# Editing a helical minibinder against a bacterial sigma factor

The starting design is a 74-residue minibinder that lays three helices against an RNA polymerase sigma factor from Gammaproteobacteria, possibly just one domain of that protein. Every structure and outcome here is a computed prediction, untested by experiment.

Target sequence: MPSLNSSQREALLAELSGLKRFCFSLTGSQADADDLLQATVEKVLEKGMPEDAHPAKWAYRVCKNAWIDELRSRDVRQRYPEQAEEPESSPSAEQVASQERQVSEVGEALEQLPTDQRLALTLVAVDGKSYAEAAEILEVPVGTIMSRIARARKQLASSMDLADND

Starting binder: MTEKEQIKIIVKILKKLIESISEESIEDDVEFIAEEEGISPEDYDKFKKEYKKEMKKFKKKLKKLLKKEEKKLQ

In silico complex, binder last:
């Protein structure tokens, strides 16, 4: 079933703002977040969803899987050729990069979390999903969600304290 | 995504993180971390006090950062 019915489409549209936050929390950058969101929406529209699936939870699961696939692709990709590097002398590029880093301090701290902790923290603490909903989306027991969130909060506190001036 | 839209997302993230730090979540965190790390009964109260201090400091930092980011939207 490649197309969504009207109810499924409305449910997907209602979740777009949350999906944007989820993508930003996962990727840590505006450009990567936009790419991940677009890839997620394209996959949902192209492949549809099971008739008995909860549309909102399905969209988040597709997004999580797309992110994991992207991480795997980065691991498989050769380290070469980053030599095509900074060929243009574009002095303002470094200023832009510095400003992006400053604007996304919390994003940088989230990016330092292990992927499983970042996913759990973002769904529950940032997007307001219940522990049960997050467990369904991430396909792990509820107790695992709770322990990942505890670890994530501790790690995030440490990361942002070090950035502060120690 | 525009720069203002990115800042709004960061503000929302900060607000939600601040809300997620409560006395209940601190106690839950202490229980899970202490059990997983095998913290002895003798050290439990010290660990809990230090963790509570750390989370209060973290929450204050998040509130300062939230104020800073909210000014960018005005």
């Amino acid at each position: 079933m490649p197309s969504l019915n009207s109810s499924q489409r409305e449910a997907l549209l209602a979740e777009l703002s949350g999906l944007k936050r989820f993508c930003f929390s996962l990727t840590g950058s505006q450009a990567d977040a936009d790419d991940l969101l677009q890839a997620t929406v394209e996959k949902v529209l192209e492949k549809g969803m099971p008739e008995d699936a909860h549309p909102a939870k399905w969209a988040y699961r597709v997004c999580k899987n797309a992110w994991i696939d992207e991480l795997r692709s980065r691991d498989v990709r050769q380290r070469y050729p980053e030599q095509a590097e900074e060929p243009e002398s574009s002095p303002s590029a470094e200023q832009v990069a510095s400003q992006e880093r400053q604007v996304s301090e919390v994003g940088e701290a989230l990016e330092q979390l292990p992927t499983d902790q970042r996913l759990a923290l973002t769904l529950v603490a940032v997007d307001g999903k219940s522990y049960a909903e997050a467990a369904e989306i991430l396909e792990v027991p509820v107790g695992t969600i709770m322990s990942r969130i505890a670890r994530a909060r501790k790690q995030l506190a440490s990361s942002m304290d070090l950035a502060d001036n120690d | 995504m525009t720069e203002k839209e990115q800042i709004k997302i960061i503000v929302k993230i900060l607000k939600k993180l601040i809300e997620s730090i409560s006395e209940e979540s601190i106690e839950d965190d202490v229980e899970f971390i202490a059990e997983e790390e095998g913290i002895s009964p003798e050290d439990y109260d010290k660990f809990k006090k230090e963790y509570k201090k750390e989370m209060k400091k973290f929450k204050k930092k998040l509130k300062k950062l939230l104020k800073k980011e909210e000014k960018k939207l005005q």

Helix 1 sets I9, I10, I13, L14 and L17 against a largely hydrophobic target surface that includes F24, V106 and V126. Helix 2 offers acidic D29, E36 and E37 to the target's R153, R151 and K154. On helix 3, F58 rests on the target's L156, A157 and M160, while K61 pairs with its E105 and D164.

Each variant is built on, and compared with, the best design so far: the incumbent.

## I9V, S25Y, F32R, F47N

What's the binding verdict on these edits? Prediction: unfavorable, with weaker binding.

The shorter V9 keeps the target's F24 but loses R21, and R32 keeps M146 but loses S147. Y25 adds packing on the target's Y131 and R153, while position 47 stays off the interface. Placing arginine near a basic target helix may hurt, but no edit is isolated.

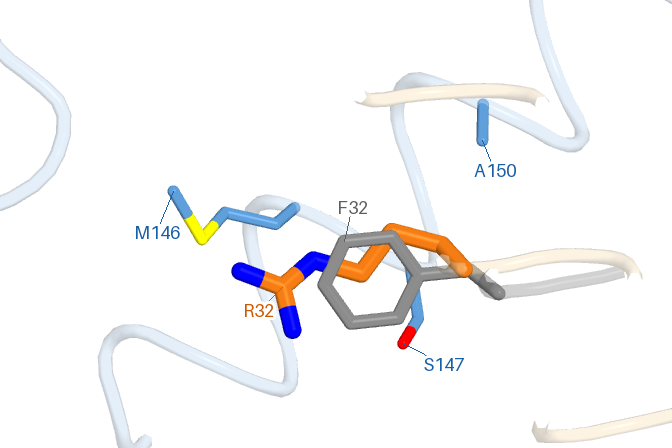
F32R beside the target's M146, S147 and A150, with the old side chain gray, the new one orange and target residues blue. Throughout, dashed lines are the polar contacts of just the one model drawn; the text counts only contacts that most of the models share.

## K16I, F47Y, M55Y, F58Y

Will the target be bound less tightly after these edits? Prediction: yes, far less tightly.

The variant has no reliable placement. In the incumbent, K16 touches the target's V126, M55 its R153, and F58 the patch around L156. Introducing neighboring tyrosines may crowd helix 3 or bury a hydroxyl. The starting design stays.

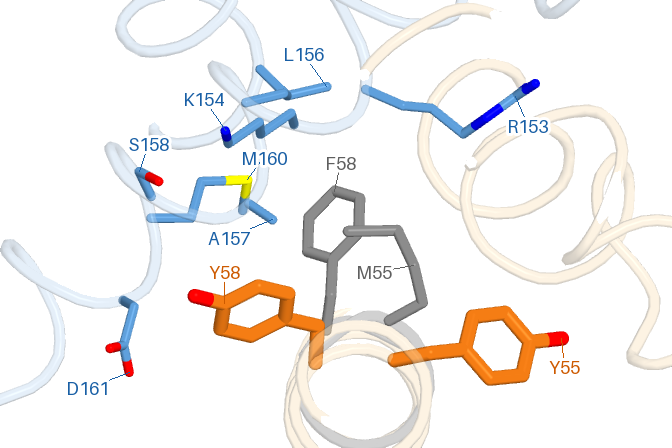
F58Y and M55Y, overlaid on the incumbent's pose, near the target's R153, L156 and M160.

## I13E, E37F, Y51F, K61Q

How would a binder carrying these edits fare? Prediction: likely far worse than the incumbent.

No dependable pose emerges. I13E puts a charge where isoleucine meets the target's V126, while E37F and K61Q remove charges that pair with the target. Y51F only deletes a hydroxyl near the target's K154. Burying glutamate is one plausible cost.

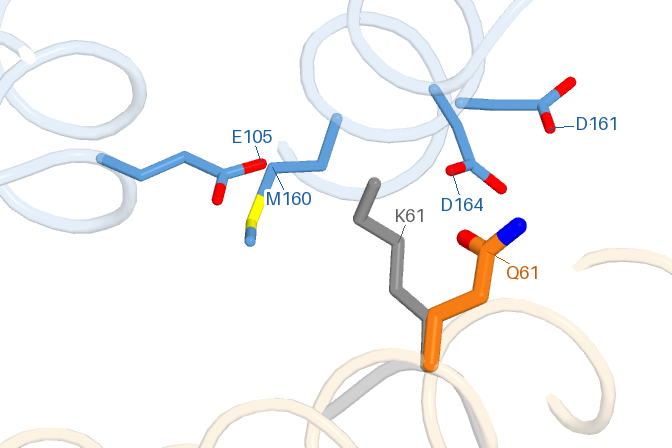
K61Q, overlaid on the incumbent's pose, with the target's E105, M160 and D164.

## E5K, K12R

Would this pair count as affinity-maturing? Prediction: no, affinity stays about flat.

E5 only grazes the target's K20, and K5 finds no lasting partner. Like the lysine it replaces, R12 leans on the target's R21, positive charge beside positive charge. The chemistry at the interface hardly changes.

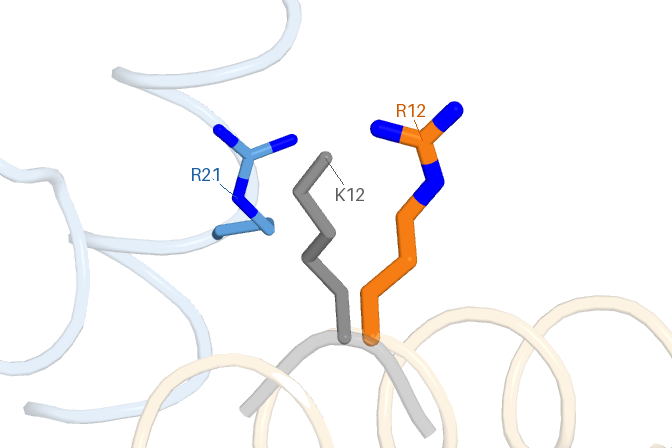
K12R next to the target's R21.

## I13L, E37L

Is binding gained or reduced with I13L and E37L? Prediction: reduced.

L13 reaches the target's V106 and L110 as well as V126, but the binder's L17 slips off the target's L156. L37 gives up the salt bridges to the target's R151 and K154. Either edit could be responsible, and the wider reach at 13 brings no net benefit.

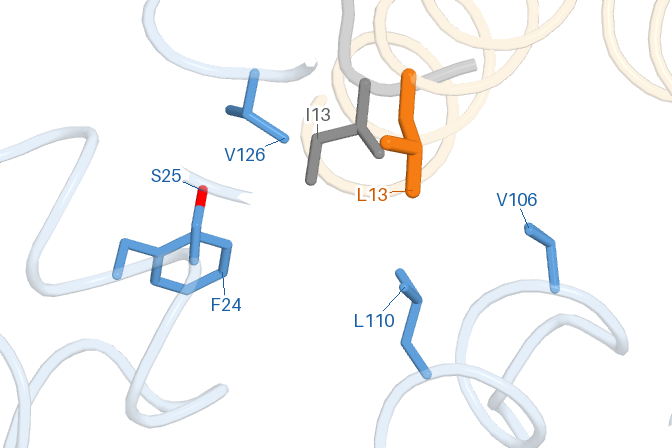
I13L among the target's F24, V106, L110 and V126.

## I13M, L17K, D29L, F58D

What's the verdict on this set? Prediction: unfavorable, with much weaker binding.

The binder cannot be placed with confidence. L17K and F58D put charges where hydrophobic side chains meet the target's L156, which probably costs dearly in lost hydration. D29L also removes the partner of the target's R153, while I13M stays nonpolar.

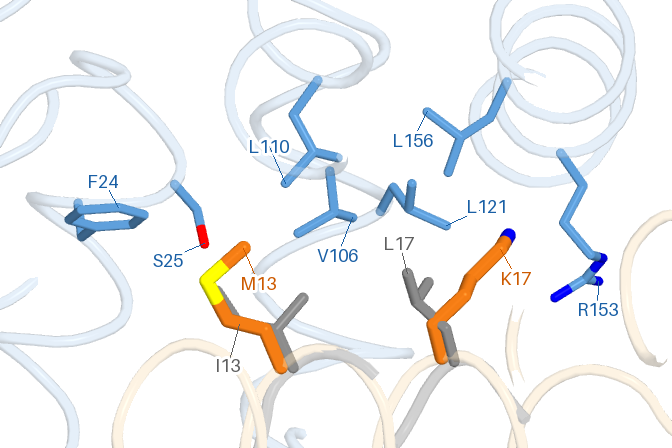
L17K and I13M, overlaid on the incumbent's pose, near the target's V106, L121 and L156.

## K12Q, S20R, E37S, E54Q

Do these edits loosen the hold on the target? Prediction: no, it is about equally tight.

Q12 replaces a like-charge encounter with a hydrogen bond to the target's R21. R20 and Q54 keep their predecessors' contacts. S37 loses the salt bridges to the target's R151 and K154, so these seem dispensable, unless another edit compensates.

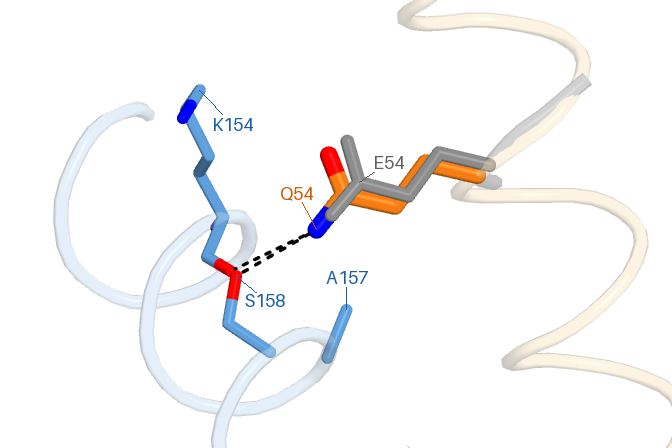
E54Q with the target's K154, A157 and S158.

## S25A, E54Q

Where would these edits leave the binder? Prediction: likely on par with the incumbent.

Position 25 merely brushes the target's R153 as either serine or alanine. Q54 preserves the packing on the target's A157 and the hydrogen bond to S158, neither of which requires a charge.

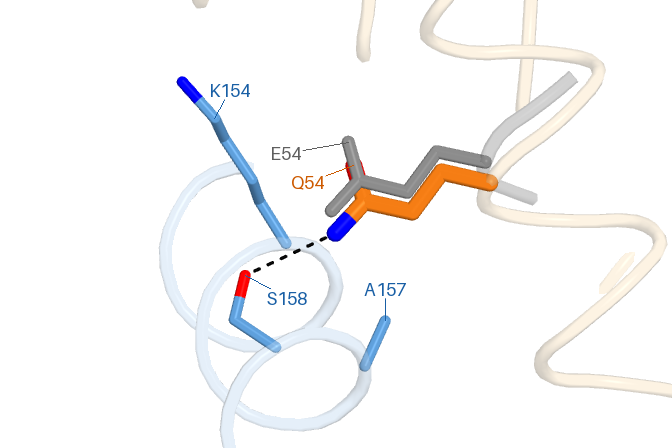
E54Q beside the target's A157, S158 and K154.

## K16R, E36A

Do K16R and E36A mature affinity? Prediction: no, it is essentially unchanged.

R16 still rests on the target's V126, though its charge now lies near R21. A36 forfeits the salt bridge to the target's R151. That may matter little because the binder's E37 remains available to the same arginine.

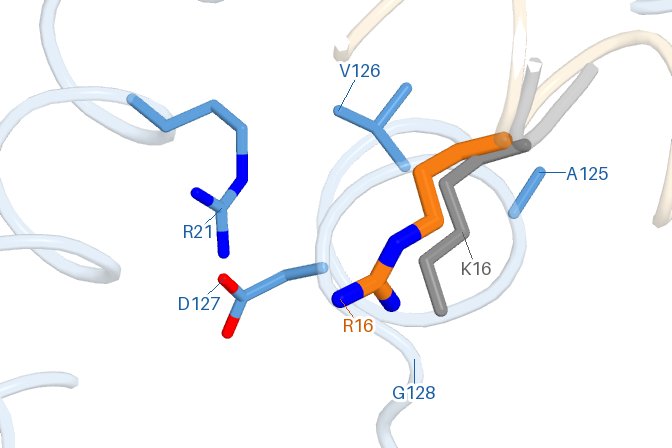
K16R near the target's R21, V126 and D127.

## E5D, E36W, M55W, K61N

Is binding gained or reduced here? Prediction: sharply reduced.

No convincing complex forms. Tryptophans replace the binder residues facing the target's R151 and R153 and may be too bulky. The short, neutral N61 cannot reproduce lysine's salt bridges to the target's E105 and D164. E5D lies at the fringe.

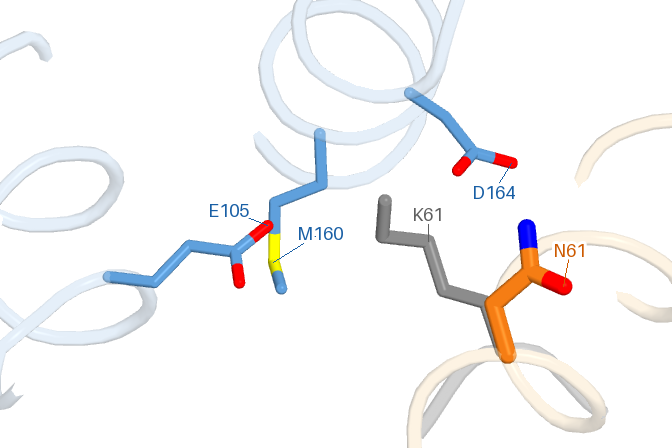
K61N, overlaid on the incumbent's pose, with the target's E105, M160 and D164.

## I9L, S20F, I33G, F58L

How is binding judged with these edits? Prediction: unfavorable, and much weaker.

F20 spreads from the target's A125 onto L121, V124, I149 and R153. Meanwhile L9 loses the target's R21, L58 trades M160 for R153, and G33 abandons A150 and K154. Glycine may also destabilize helix 2, so a well-packed phenylalanine is no guarantee of a better design.

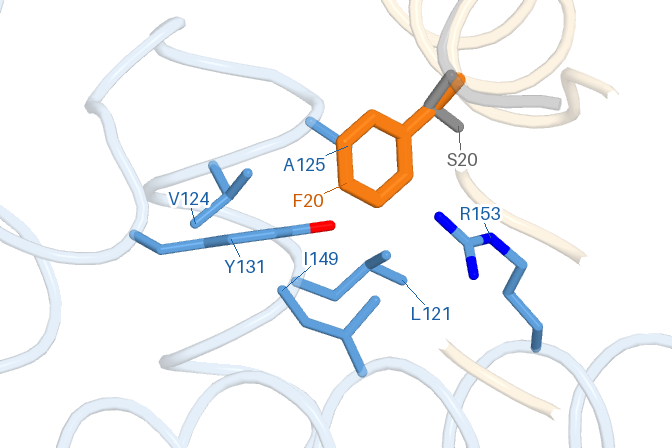
S20F among the target's L121, V124, A125, I149 and R153.

## Q6R, S20D, S25A, F58V

Will the target be held less tightly with this set? Prediction: yes, less tightly.

The binder shifts. R6 leaves the target's F24 for a salt bridge with E111, D20 leaves A125 for a hydrogen bond with Y131, and A25 has no stable contact. The small V58 misses the target's L156 and M160. The new polar contacts apparently cannot repay the lost packing.

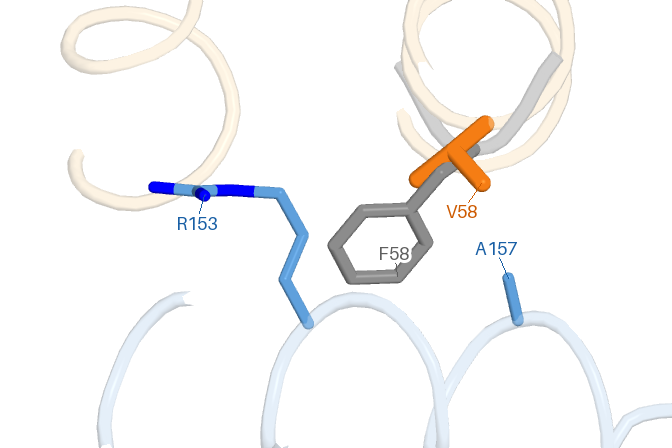
F58V with the target's R153 and A157, the old binder overlaid on the new pose.

## T2V, L17Y, E37L, F58L

How would this variant compare with the incumbent? Prediction: likely far worse.

Its pose is uncertain. L17Y puts a large, hydroxyl-bearing ring where leucine fits among the target's L121, V126 and L156, making it a reasonable suspect. T2V is peripheral, but E37L and F58L also alter the interface, so the blame cannot be assigned.

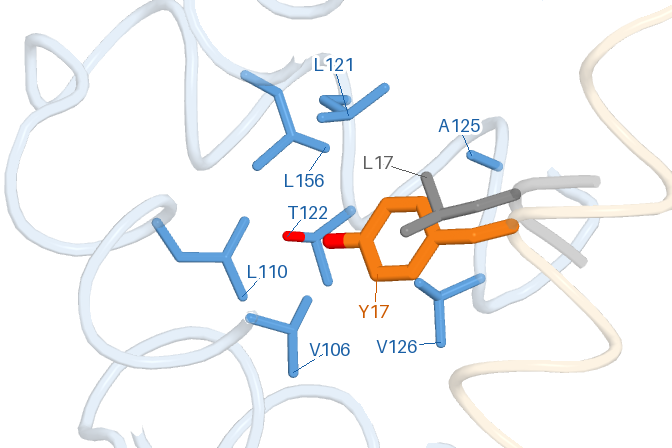
L17Y near the target's L121, V126 and L156.

## Q6F, F32Q

Would Q6F with F32Q be considered affinity-maturing? Prediction: yes, the pair matures affinity.

F6 keeps glutamine's contact with the target's F24 and adds Q30 and Q102. Q32 retains the target's M146 and S147 and adds A150, while the binder's E36 gains a hydrogen bond to S147. An aromatic ring plausibly suits F24, and an amide the partly polar patch around S147, though their contributions are not separated. This variant becomes the incumbent.

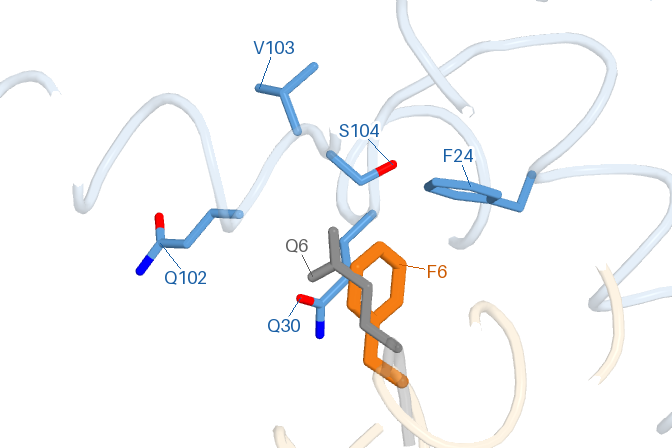
Q6F among the target's F24, Q30, Q102 and V103.

## E36R, E54Q, L62Y, L65F

Does binding rise or fall with these edits? Prediction: it falls steeply.

The variant finds no trustworthy pose. E36R turns attraction to the target's R151 into likely repulsion, and E54Q removes the new incumbent's salt bridge to K154. Aromatics at 62 and 65 may crowd the target's M160 and E105, where leucines fit.

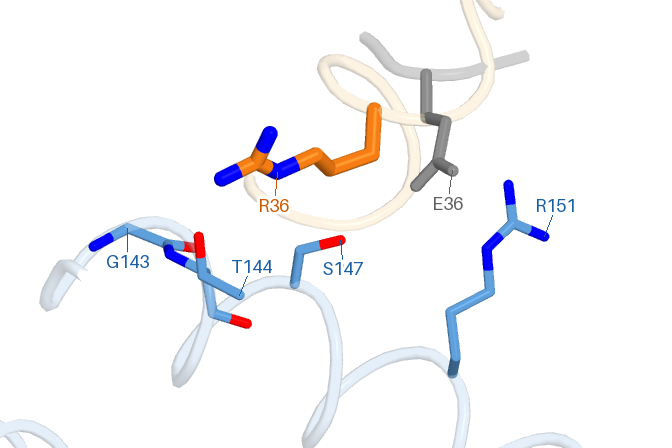
E36R, overlaid on the incumbent's pose, near the target's S147 and R151.

## E5R, I13T, S20V, I33P

What's the binding verdict on this combination? Prediction: unfavorable by a wide margin.

The binder's position is unresolved. Proline probably disrupts helix 2 where I33 meets the target's A150 and K154. T13 offers less hydrophobic surface to the target's F24 and V126, and V20 lacks the hydroxyl that serine can offer R153. E5R sits at the edge.

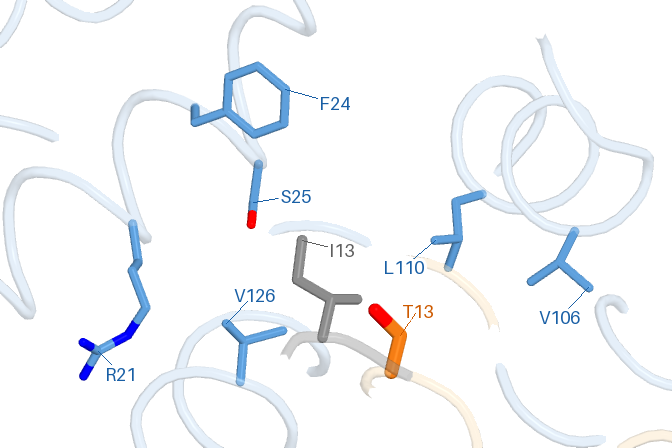
I13T near the target's R21, F24 and V126.

## K16R, K61R

Is the target bound less tightly after K16R and K61R? Prediction: no, about equally tightly.

R16 adds a hydrogen bond to the backbone of the target's V126 but approaches the positive R21. R61 preserves the salt bridges to the target's E105 and D164 and adds a hydrogen bond to the M160 backbone. These conservative swaps bring no clear gain and are not carried forward.

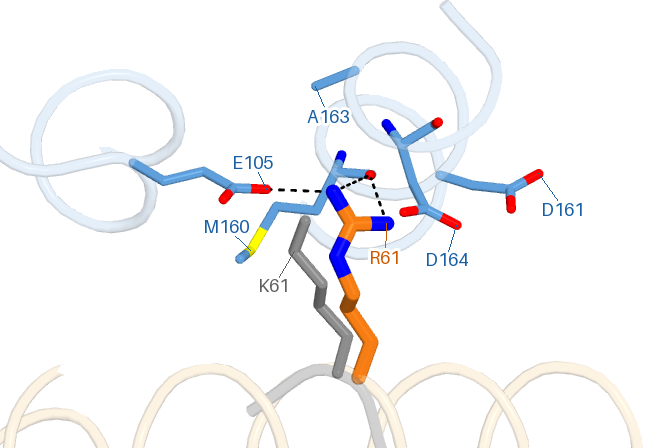
K61R with the target's E105, M160 and D164.

## Y51E, E54I, L62Y, L65R

Were the binder to carry these edits, how would it fare? Prediction: likely far worse than the incumbent.

No reliable binding arrangement appears. Y51E removes the ring lying on the target's K154, and E54I removes an acid paired with it. L62Y and L65R replace leucines facing the target's M160 and E105. So much change may unsettle helix 3, despite the apparent charge matches.

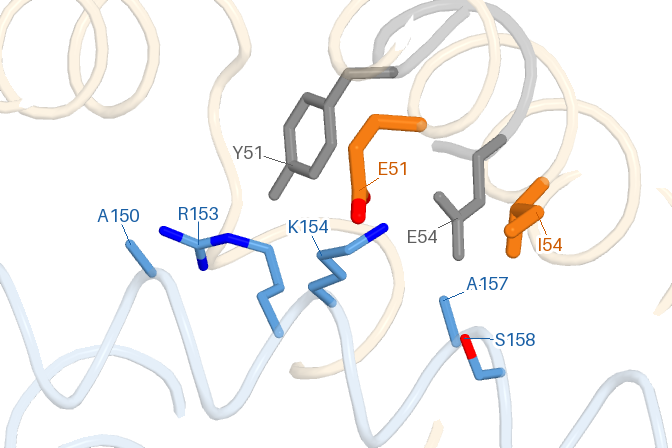
Y51E and E54I, overlaid on the incumbent's pose, near the target's K154, A157 and S158.

## K12D, K16R, F58L, K61R

Is this an affinity-maturing set? Prediction: yes, affinity improves.

D12 forms a salt bridge with the target's R21, which may also ease the repulsion between R21 and the binder's R16. L58 covers the target's L156, A157 and M160 as phenylalanine does, and R61 keeps lysine's salt bridges.

The arginine swaps alone are neutral, so the gain presumably needs K12D, F58L or both. F58L's presence in earlier losing variants evidently does not rule it out. This variant becomes the incumbent.

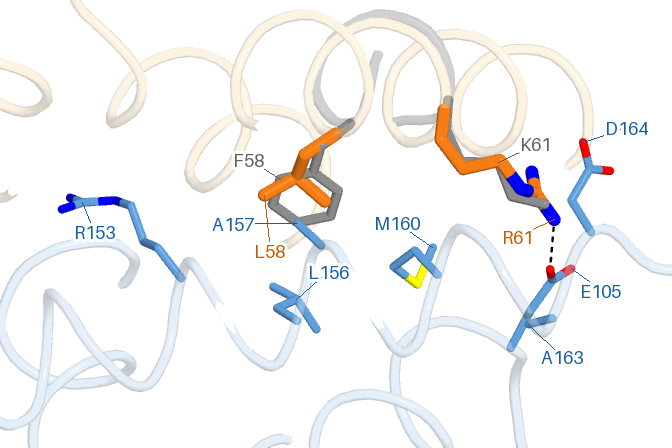
K61R and F58L with the target's E105, L156, A157, M160 and D164.

## The resulting design

The best design overall carries Q6F, K12D, K16R, F32Q, F58L and K61R. It is predicted to bind better than the start, with a confidently modelled interface.

Final binder: MTEKEFIKIIVDILKRLIESISEESIEDDVEQIAEEEGISPEDYDKFKKEYKKEMKKLKKRLKKLLKKEEKKLQ

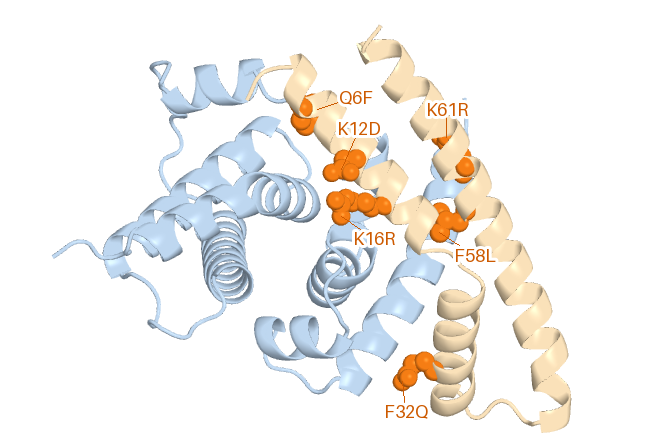
The final complex, with the target pale blue, the binder pale orange and side chains that differ from the start as orange spheres.

## What this target wants

The predictions favor a hydrophobic face on helix 1, with F6, I9, I10, I13, L14 and L17 covering the target's F24, V106 and V126. On helix 3, phenylalanine or leucine at 58 suits the target's L156, A157 and M160. On helix 2, I33 rests on the target's A150, and glutamine is accepted at 32.

Around this packing, they favor complementary charges: aspartate at 12 for the target's R21, D29 for its R153, E36 for its R151, and lysine or arginine at 61 for its E105 and D164. The acid at 36 or 37 can be dropped in some combinations.

Modelled binding suffers in variants that put charged or polar groups at 13, 17 or 58, glycine or proline at 33, aromatics at 55 or 62, or a neutral residue at 61. These edits all come bundled with others, so each is a caution rather than a proven cause.